# Shaping a minibinder against a scallop fatty acid-binding protein

The target is a muscle fatty acid-binding protein from scallops (Pectinidae), possibly one domain of it: MAVLNGKWKLASVDNFAPYLDAIGASGEDKQRGLQGLSADHNIVQEITIDGTSVTIKTTTPLGSTESKATIGQEADQKSMDGRDLKVTYTIDGNSLVESQTGAYTSTNTRSVSGSEMIMTMTSGGVTTTRKYNKQ

The starting binder has 70 residues: QRERLERLLAFVMYIVFKLTFFLNNAENYKAPGGEGEGMSVEEKRERLRRELREAERMEREVKRMLEELQ

In silico complex, binder last:
Amino acid sequence: MAVLNGKWKLASVDNFAPYLDAIGASGEDKQRGLQGLSADHNIVQEITIDGTSVTIKTTTPLGSTESKATIGQEADQKSMDGRDLKVTYTIDGNSLVESQTGAYTSTNTRSVSGSEMIMTMTSGGVTTTRKYNKQ
Amino acid sequence: QRERLERLLAFVMYIVFKLTFFLNNAENYKAPGGEGEGMSVEEKRERLRRELREAERMEREVKRMLEELQ
Repeated sequence: MAVLNGKWKLASVDNFAPYLDAIGASGEDKQRGLQGLSADHNIVQEITIDGTSVTIKTTTPLGSTESKATIGQEADQKSMDGRDLKVTYTIDGNSLVESQTGAYTSTNTRSVSGSEMIMTMTSGGVTTTRKYNKQ
Repeated sequence: QRERLERLLAFVMYIVFKLTFFLNNAENYKAPGGEGEGMSVEEKRERLRRELREAERMEREVKRMLEELQ
């Protein structure tokens, strides 16, 4: 669990276009999402897990946002493309599991493998993998 | 010429995406370098709306230029 704490810089993205299809993004929204969430833009995710408190701060050259959640407590959240979701975080061993429902269903898992954080996002049987390097 | 416009379009699409997300999350948004520290949420939204309108205008213009090049 503490292994997830720290700053993680996005280094690579795999299979993201089919994942966007699976969550219902199309046309310009899909193209903007592909650009907006690419590894080319110095995306840094800072994770702080303290007891049941999860804080995730995402920083790009255009600014940052911070979200706070309580493990096991469902909350309203906007997706990265602005759609309405209900989100619940749980811990499974040393993995942080984010369950999304609402506009679409997705299971997003954060875990550490060596010096990398691996974030997978799965919807409708389609999985995208985003790998982050420790800062 | 075309390659340069395509790179610009990709960058502008990135900007439109991020500004839209920041606008939807203005209460949690912080500008780079601490700019706008102390702004109200509504002041942040107003700035983000202006920036988003400009980025969307640029996106449309670059798409038009690409169409003209065929």

On the target, the site includes a helical stretch from E28 to L37, the nearby H41, a strand and turn region from T58 to E66, and a patch around M80. The binder meets it with its first helix, the following loop, and E59 and K63 of its second helix. All structures and binding effects here are computed, and none has been tested experimentally. Each step mutates the current lead, initially the starting binder, and is judged against it.

## The first helix

Step 1 is F21→M, replacing a binder ring that rests on target T65 and M80. The variant is predicted to bring no gain and no loss, so the lead stands. Methionine keeps the M80 contact but not T65, suggesting that a flexible hydrophobic chain can substitute for the ring.

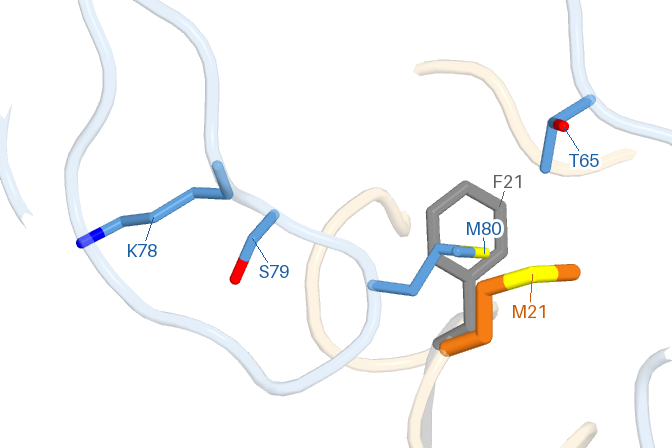
F21→M near target T65 and M80, with the old side chain gray, the new one orange and target residues blue. Here and below, any dashes link polar atoms that lie close in one sampled model; the discussion ignores those that don't recur across predictions.

Step 2, Y14→G, removes a binder tyrosine lying against target Q35, G36, H41 and L62. In modelled binding, it is neither better nor worse than the current lead, and is set aside. Glycine only grazes the target, but binder K18 gains a hydrogen bond to target H41, which may offset the loss.

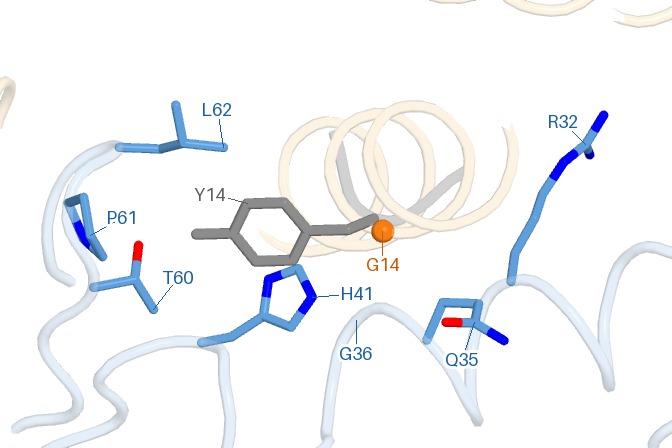
Y14→G beside target Q35, G36, H41 and L62.

Step 3 is F11→Q + V16→E. Binder F11 has no stable target contact, while V16 leans on target R32. With these mutations, predicted affinity falls sharply. Q11 also makes no lasting contact, and E16 adds a salt bridge to R32. The contacts do not explain the fall, but they show that a new charge pair guarantees nothing.

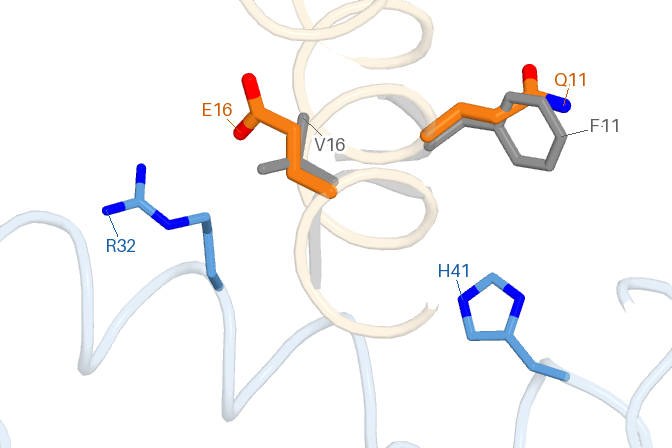
V16→E + F11→Q, with target R32 and H41.

Step 4, M13→Q, alters a binder residue touching target Q31, R32 and Q35. The variant is expected to bind about equally well and is not kept. Glutamine still reaches R32 and Q35, and these polar neighbors probably suit an amide as well as a methionine.

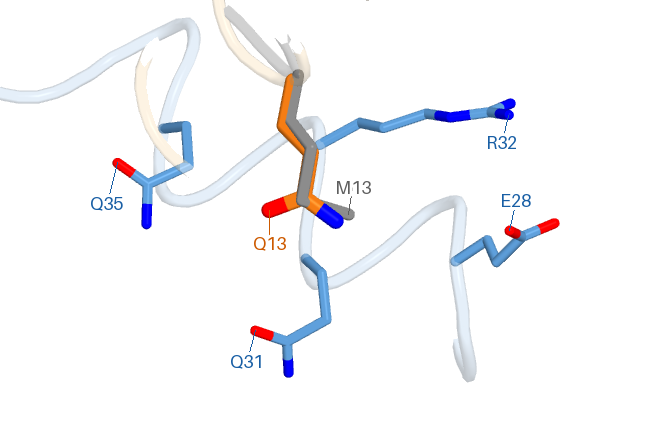
M13→Q against target Q31, R32 and Q35.

Step 5 is F17→E + N24→E. Binder F17 nestles among target R32, G33, G36, L37 and M80, while N24 only brushes K78 and G82. Following the change, the binder is predicted to bind more weakly. E17 retains only R32 and G36, E24 meets K78, and binder F21 loses target M80. Glycines leave room for a ring to approach the backbone, and a carboxylate likely fills this greasy hollow poorly, though either mutation could contribute.

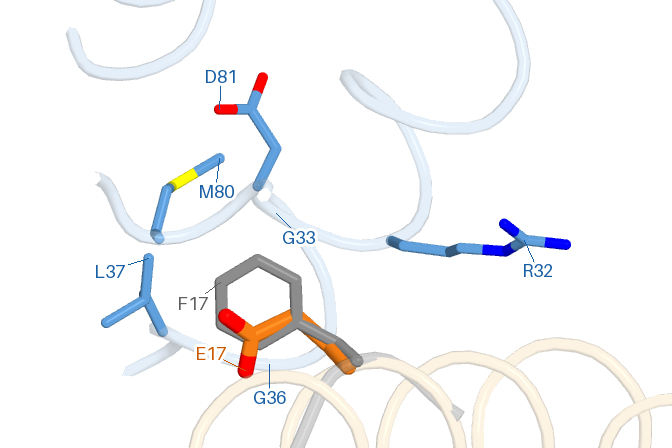
F17→E among target R32, G33, G36, L37 and M80.

Step 6, A10→R + Y14→L, changes the binder alanine on target Q35 and the tyrosine spanning Q35, G36, H41 and L62. This variant is dropped, as its computed binding is far worse. R10 still meets Q35, and L14 holds only H41. Since glycine was tolerated at 14, lost tyrosine contacts are an unlikely explanation. The bulky arginine or the branched leucine may fit badly.

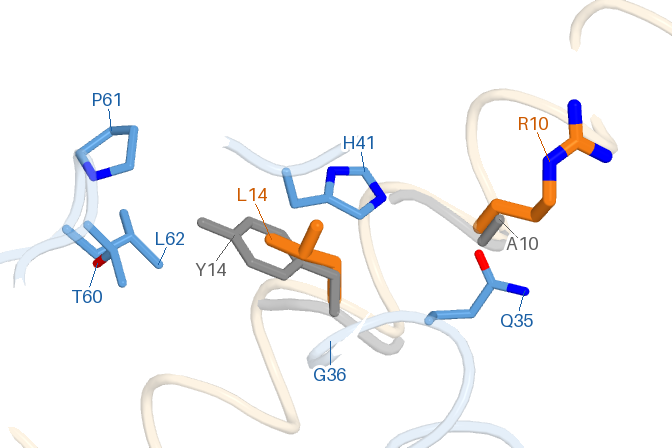
Y14→L + A10→R near target Q35, G36 and H41.

## The contacts around target L62 and R32

Step 7 is F22→P + E59→L. Binder F22 covers target L62, G63 and T65, while E59 forms a salt bridge with target R32 and sits near the like-charged E28. For predicted binding, this is a large setback from the current lead. The model cannot place the binder reliably, so there are no new contacts to read. Proline could disrupt the helix and leucine cannot form the salt bridge, but their effects are not separable.

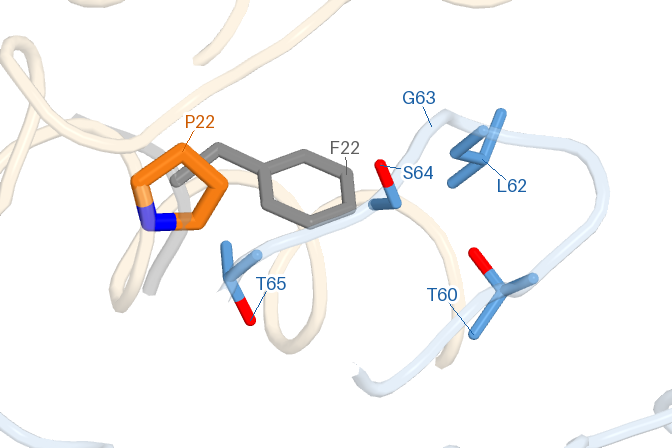
F22→P with target L62, G63 and T65.

Step 8, Y29→L + A31→S, edits the binder loop, where Y29 hydrogen-bonds to the backbone of target L62 and A31 skims G63. With both in place, modelled affinity drops steeply. L29 just reaches target S64, S31 has no stable contact, and binder P32 leaves target L62. The loop may sit less well against the turn, through either mutation.

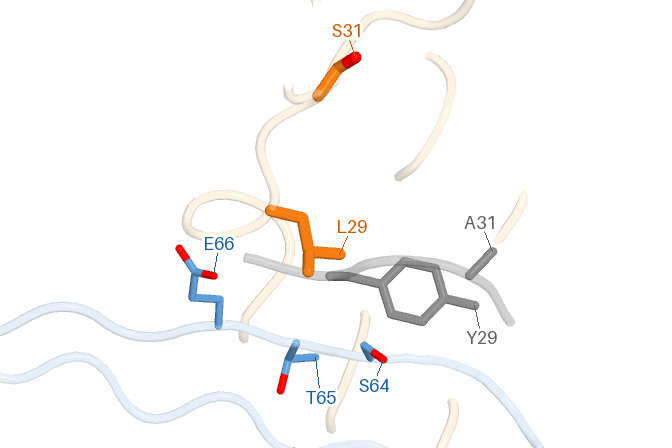
Y29→L + A31→S near target S64, T65 and E66, with the old binder laid onto the new pose.

Step 9 is F17→V + F22→R, replacing the binder rings beside target G33 and G36 and over target L62 and G63. The variant is expected to bind far worse. No trustworthy arrangement of the complex emerges. Valine is probably too short for the hollow and arginine ill-suited to the leucine surface, although neither is tested alone.

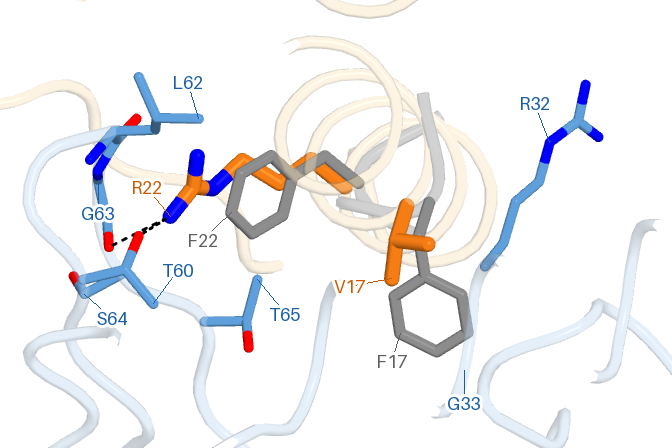
F17→V + F22→R with target R32, G33, L62 and G63.

Step 10, M13→L, returns to the binder methionine on target Q31, R32 and Q35. Afterward, predicted binding is as strong as before, and the lead is unchanged. Leucine touches the same residues, so this position seems indifferent among medium-sized side chains.

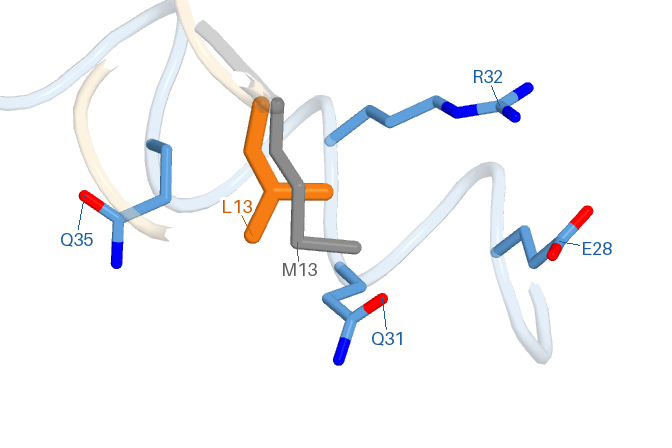
M13→L against target Q31, R32 and Q35.

Step 11 is K18→L + F21→M. Binder K18 hydrogen-bonds to the backbone of target G36 and touches L62, while F21 rests on T65 and M80. The variant is a keeper, predicted to bind better, and becomes the current lead. L18 packs against target T60 and L62, and M21 against M80. Binder N24 gains a hydrogen bond to the target M80 backbone, and N25 one to T65. F21→M alone was neutral, which points to leucine, possibly helped by methionine. It likely covers this nonpolar surface without the cost of partly burying a charge.

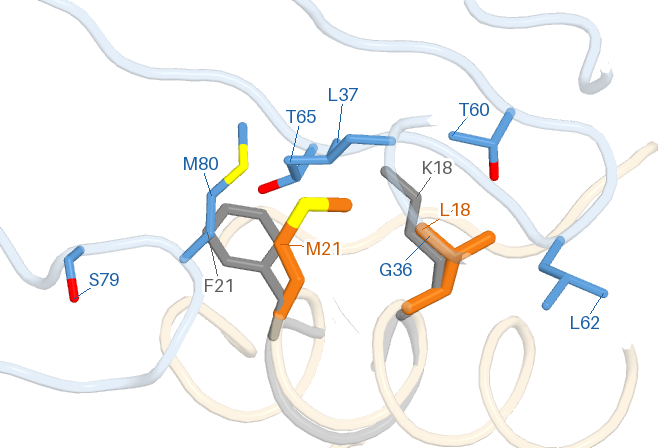
K18→L + F21→M with target G36, T60, L62 and M80.

Step 12 tries M13→Q in the new lead, where binder M13 still touches target Q31, R32 and Q35. Computed binding is level with the current lead, so methionine stays. Glutamine again keeps R32 and Q35, suggesting that the Q31 contact matters little.

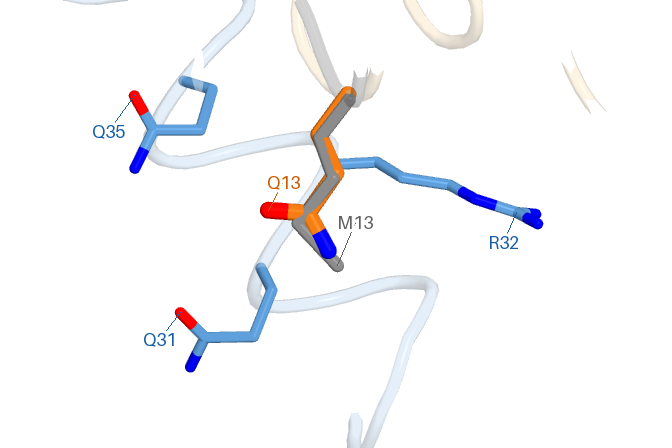
M13→Q beside target Q31, R32 and Q35.

## The loop and the flanks of the first helix

Step 13 is N24→Y + P32→L. Binder N24 bonds to the target M80 backbone and touches G82, while binder P32 lies on target L62 and G63. Here predicted affinity plunges. Y24 meets target D81 and G82, and L32 shifts to P61. Binder N25 and Y29 lose their hydrogen bonds to the target. Losing proline's rigidity or adding tyrosine's bulk could have displaced the loop.

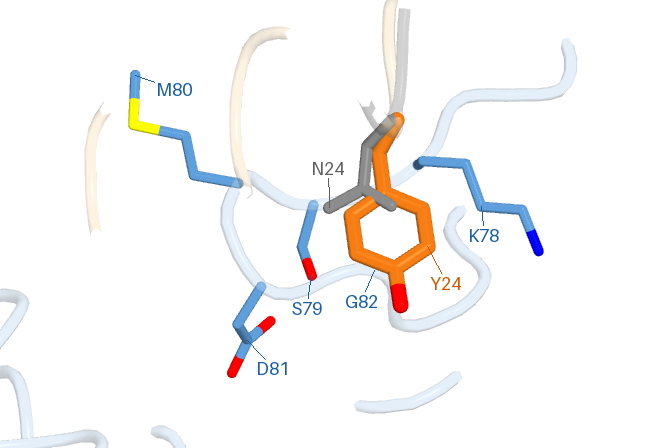
N24→Y near target M80, D81 and G82.

Step 14, I15→L + V16→K, changes binder residues touching target L62 and R32, respectively. The variant is expected to bind about equally and is not adopted. L15 preserves the hydrophobic contact, and K16 packs on R32 despite their like charges. Given step 3, simple charge matching seems a poor guide at 16.

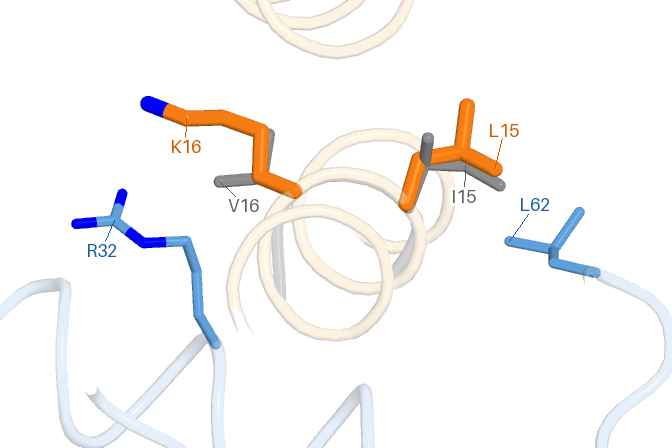
V16→K + I15→L with target R32 and L62.

Step 15 is A31→G, at a binder alanine that hardly touches target G63. After this mutation, modelled binding holds steady, and alanine is retained. Glycine lightly brushes L62 and G63, so the methyl group probably adds little.

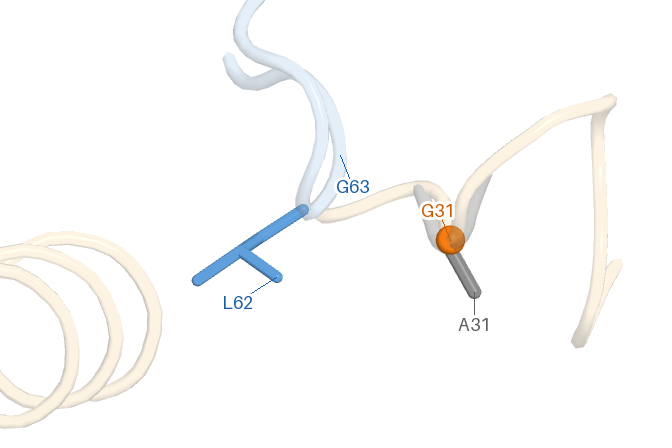
A31→G beside target L62 and G63.

Step 16 is Y29→F + K30→E. Binder Y29 bonds to the target L62 backbone, and K30 pairs backbone to backbone with target S64. The variant shows no predicted gain or loss and is set aside. F29 loses its hydrogen bond and only skims the turn, so that bond appears dispensable. E30 keeps the S64 pairing, which needs no particular side chain.

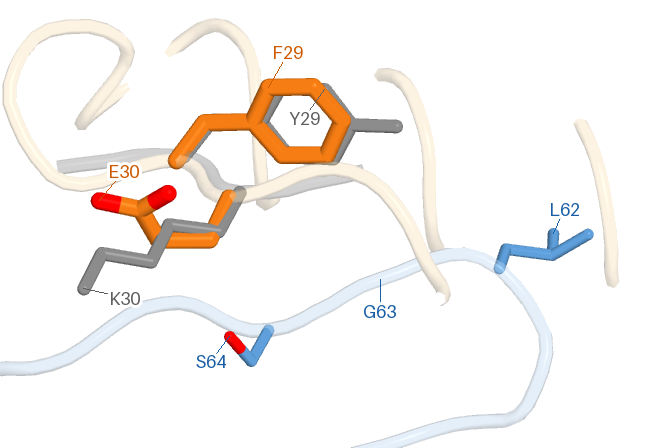
Y29→F + K30→E along target L62, G63 and S64.

Step 17, F11→N, replaces a binder ring with no lasting target contact. In predicted binding it matches the current lead, which stays. Asparagine makes no stable contact either. Tolerance of an amide here hints that V16→E drove the loss in step 3, though the background differs.

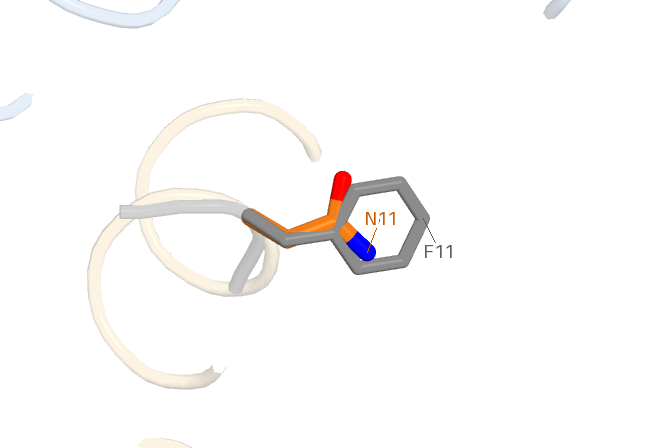
F11→N, with no target residue close enough to draw.

Step 18 revisits Y14→G, with the binder tyrosine now on target Q35, G36 and H41. With this mutation, predicted affinity climbs, and the variant becomes the current lead. Glycine makes only glancing contact, but binder L18 gains target G36 and H41, and F11 reaches H41. Binder N24 loses its bond to target M80. Removing the ring likely lets its neighbors settle closer. The same mutation was neutral in step 2, so its value appears to depend on L18, M21 or both.

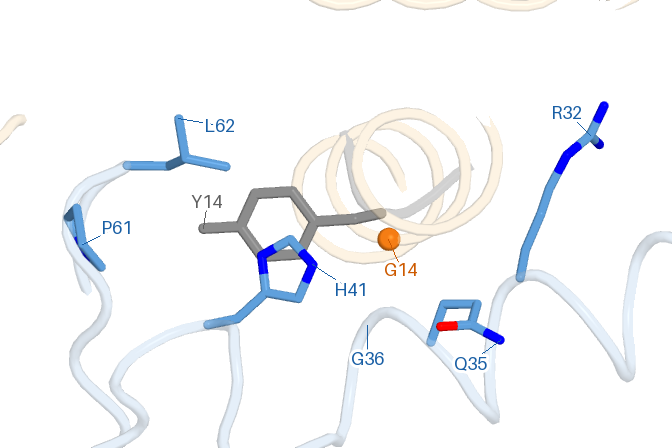
Y14→G with target Q35, G36 and H41.

Step 19 is I15→V + K30→Y, at the binder's contact with target L62 and its backbone pairing with target S64. The variant is expected to bind about as well and is not kept. Both interactions persist, and binder N28 adds a backbone hydrogen bond to target E66. Position 15 seems content with various aliphatic side chains.

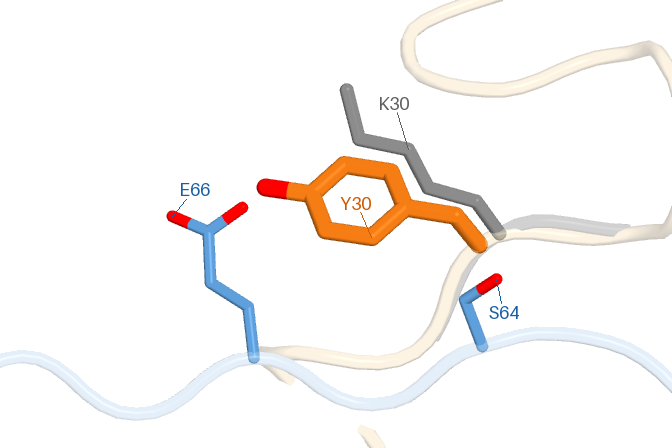
K30→Y near target S64 and E66.

## The interface as a whole

The best design carries Y14→G + K18→L + F21→M and is predicted to bind far better than the start, with a confidently modelled interface: QRERLERLLAFVMGIVFLLTMFLNNAENYKAPGGEGEGMSVEEKRERLRRELREAERMEREVKRMLEELQ

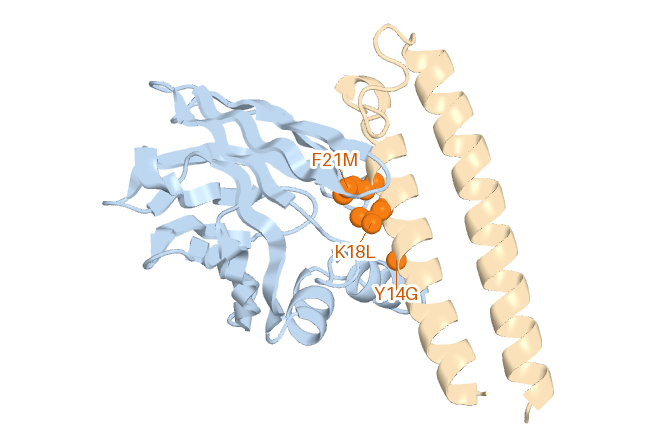
The final complex, with the target pale blue, the binder pale orange and side chains that differ from the start as orange spheres.

The predictions favor a hydrophobic face on the binder's first helix: F17 in the hollow by target G33, G36 and L37, leucine at 18 against target T60 and L62, methionine or phenylalanine at 21 on target M80, and F22 across target L62 to T65. With L18 and M21 present, they favor glycine at 14. The case for F17 and F22 rests on paired mutations.

Around that face, the favored design keeps binder N25 bonded to target T65, the backbone of binder 30 paired with target S64, and binder P32 on the target's turn. Binder E59 and K63 form salt bridges with target R32 and E28, respectively. Binder positions 13, 15 and 30 tolerate several side chains.

The predictions argue against replacing the rings at 17 and 22 with charged, small or helix-breaking residues. They also warrant caution with arginine at 10, leucine at 14, glutamate at 16, and changes that unseat the loop, although each of these was seen only with paired mutations.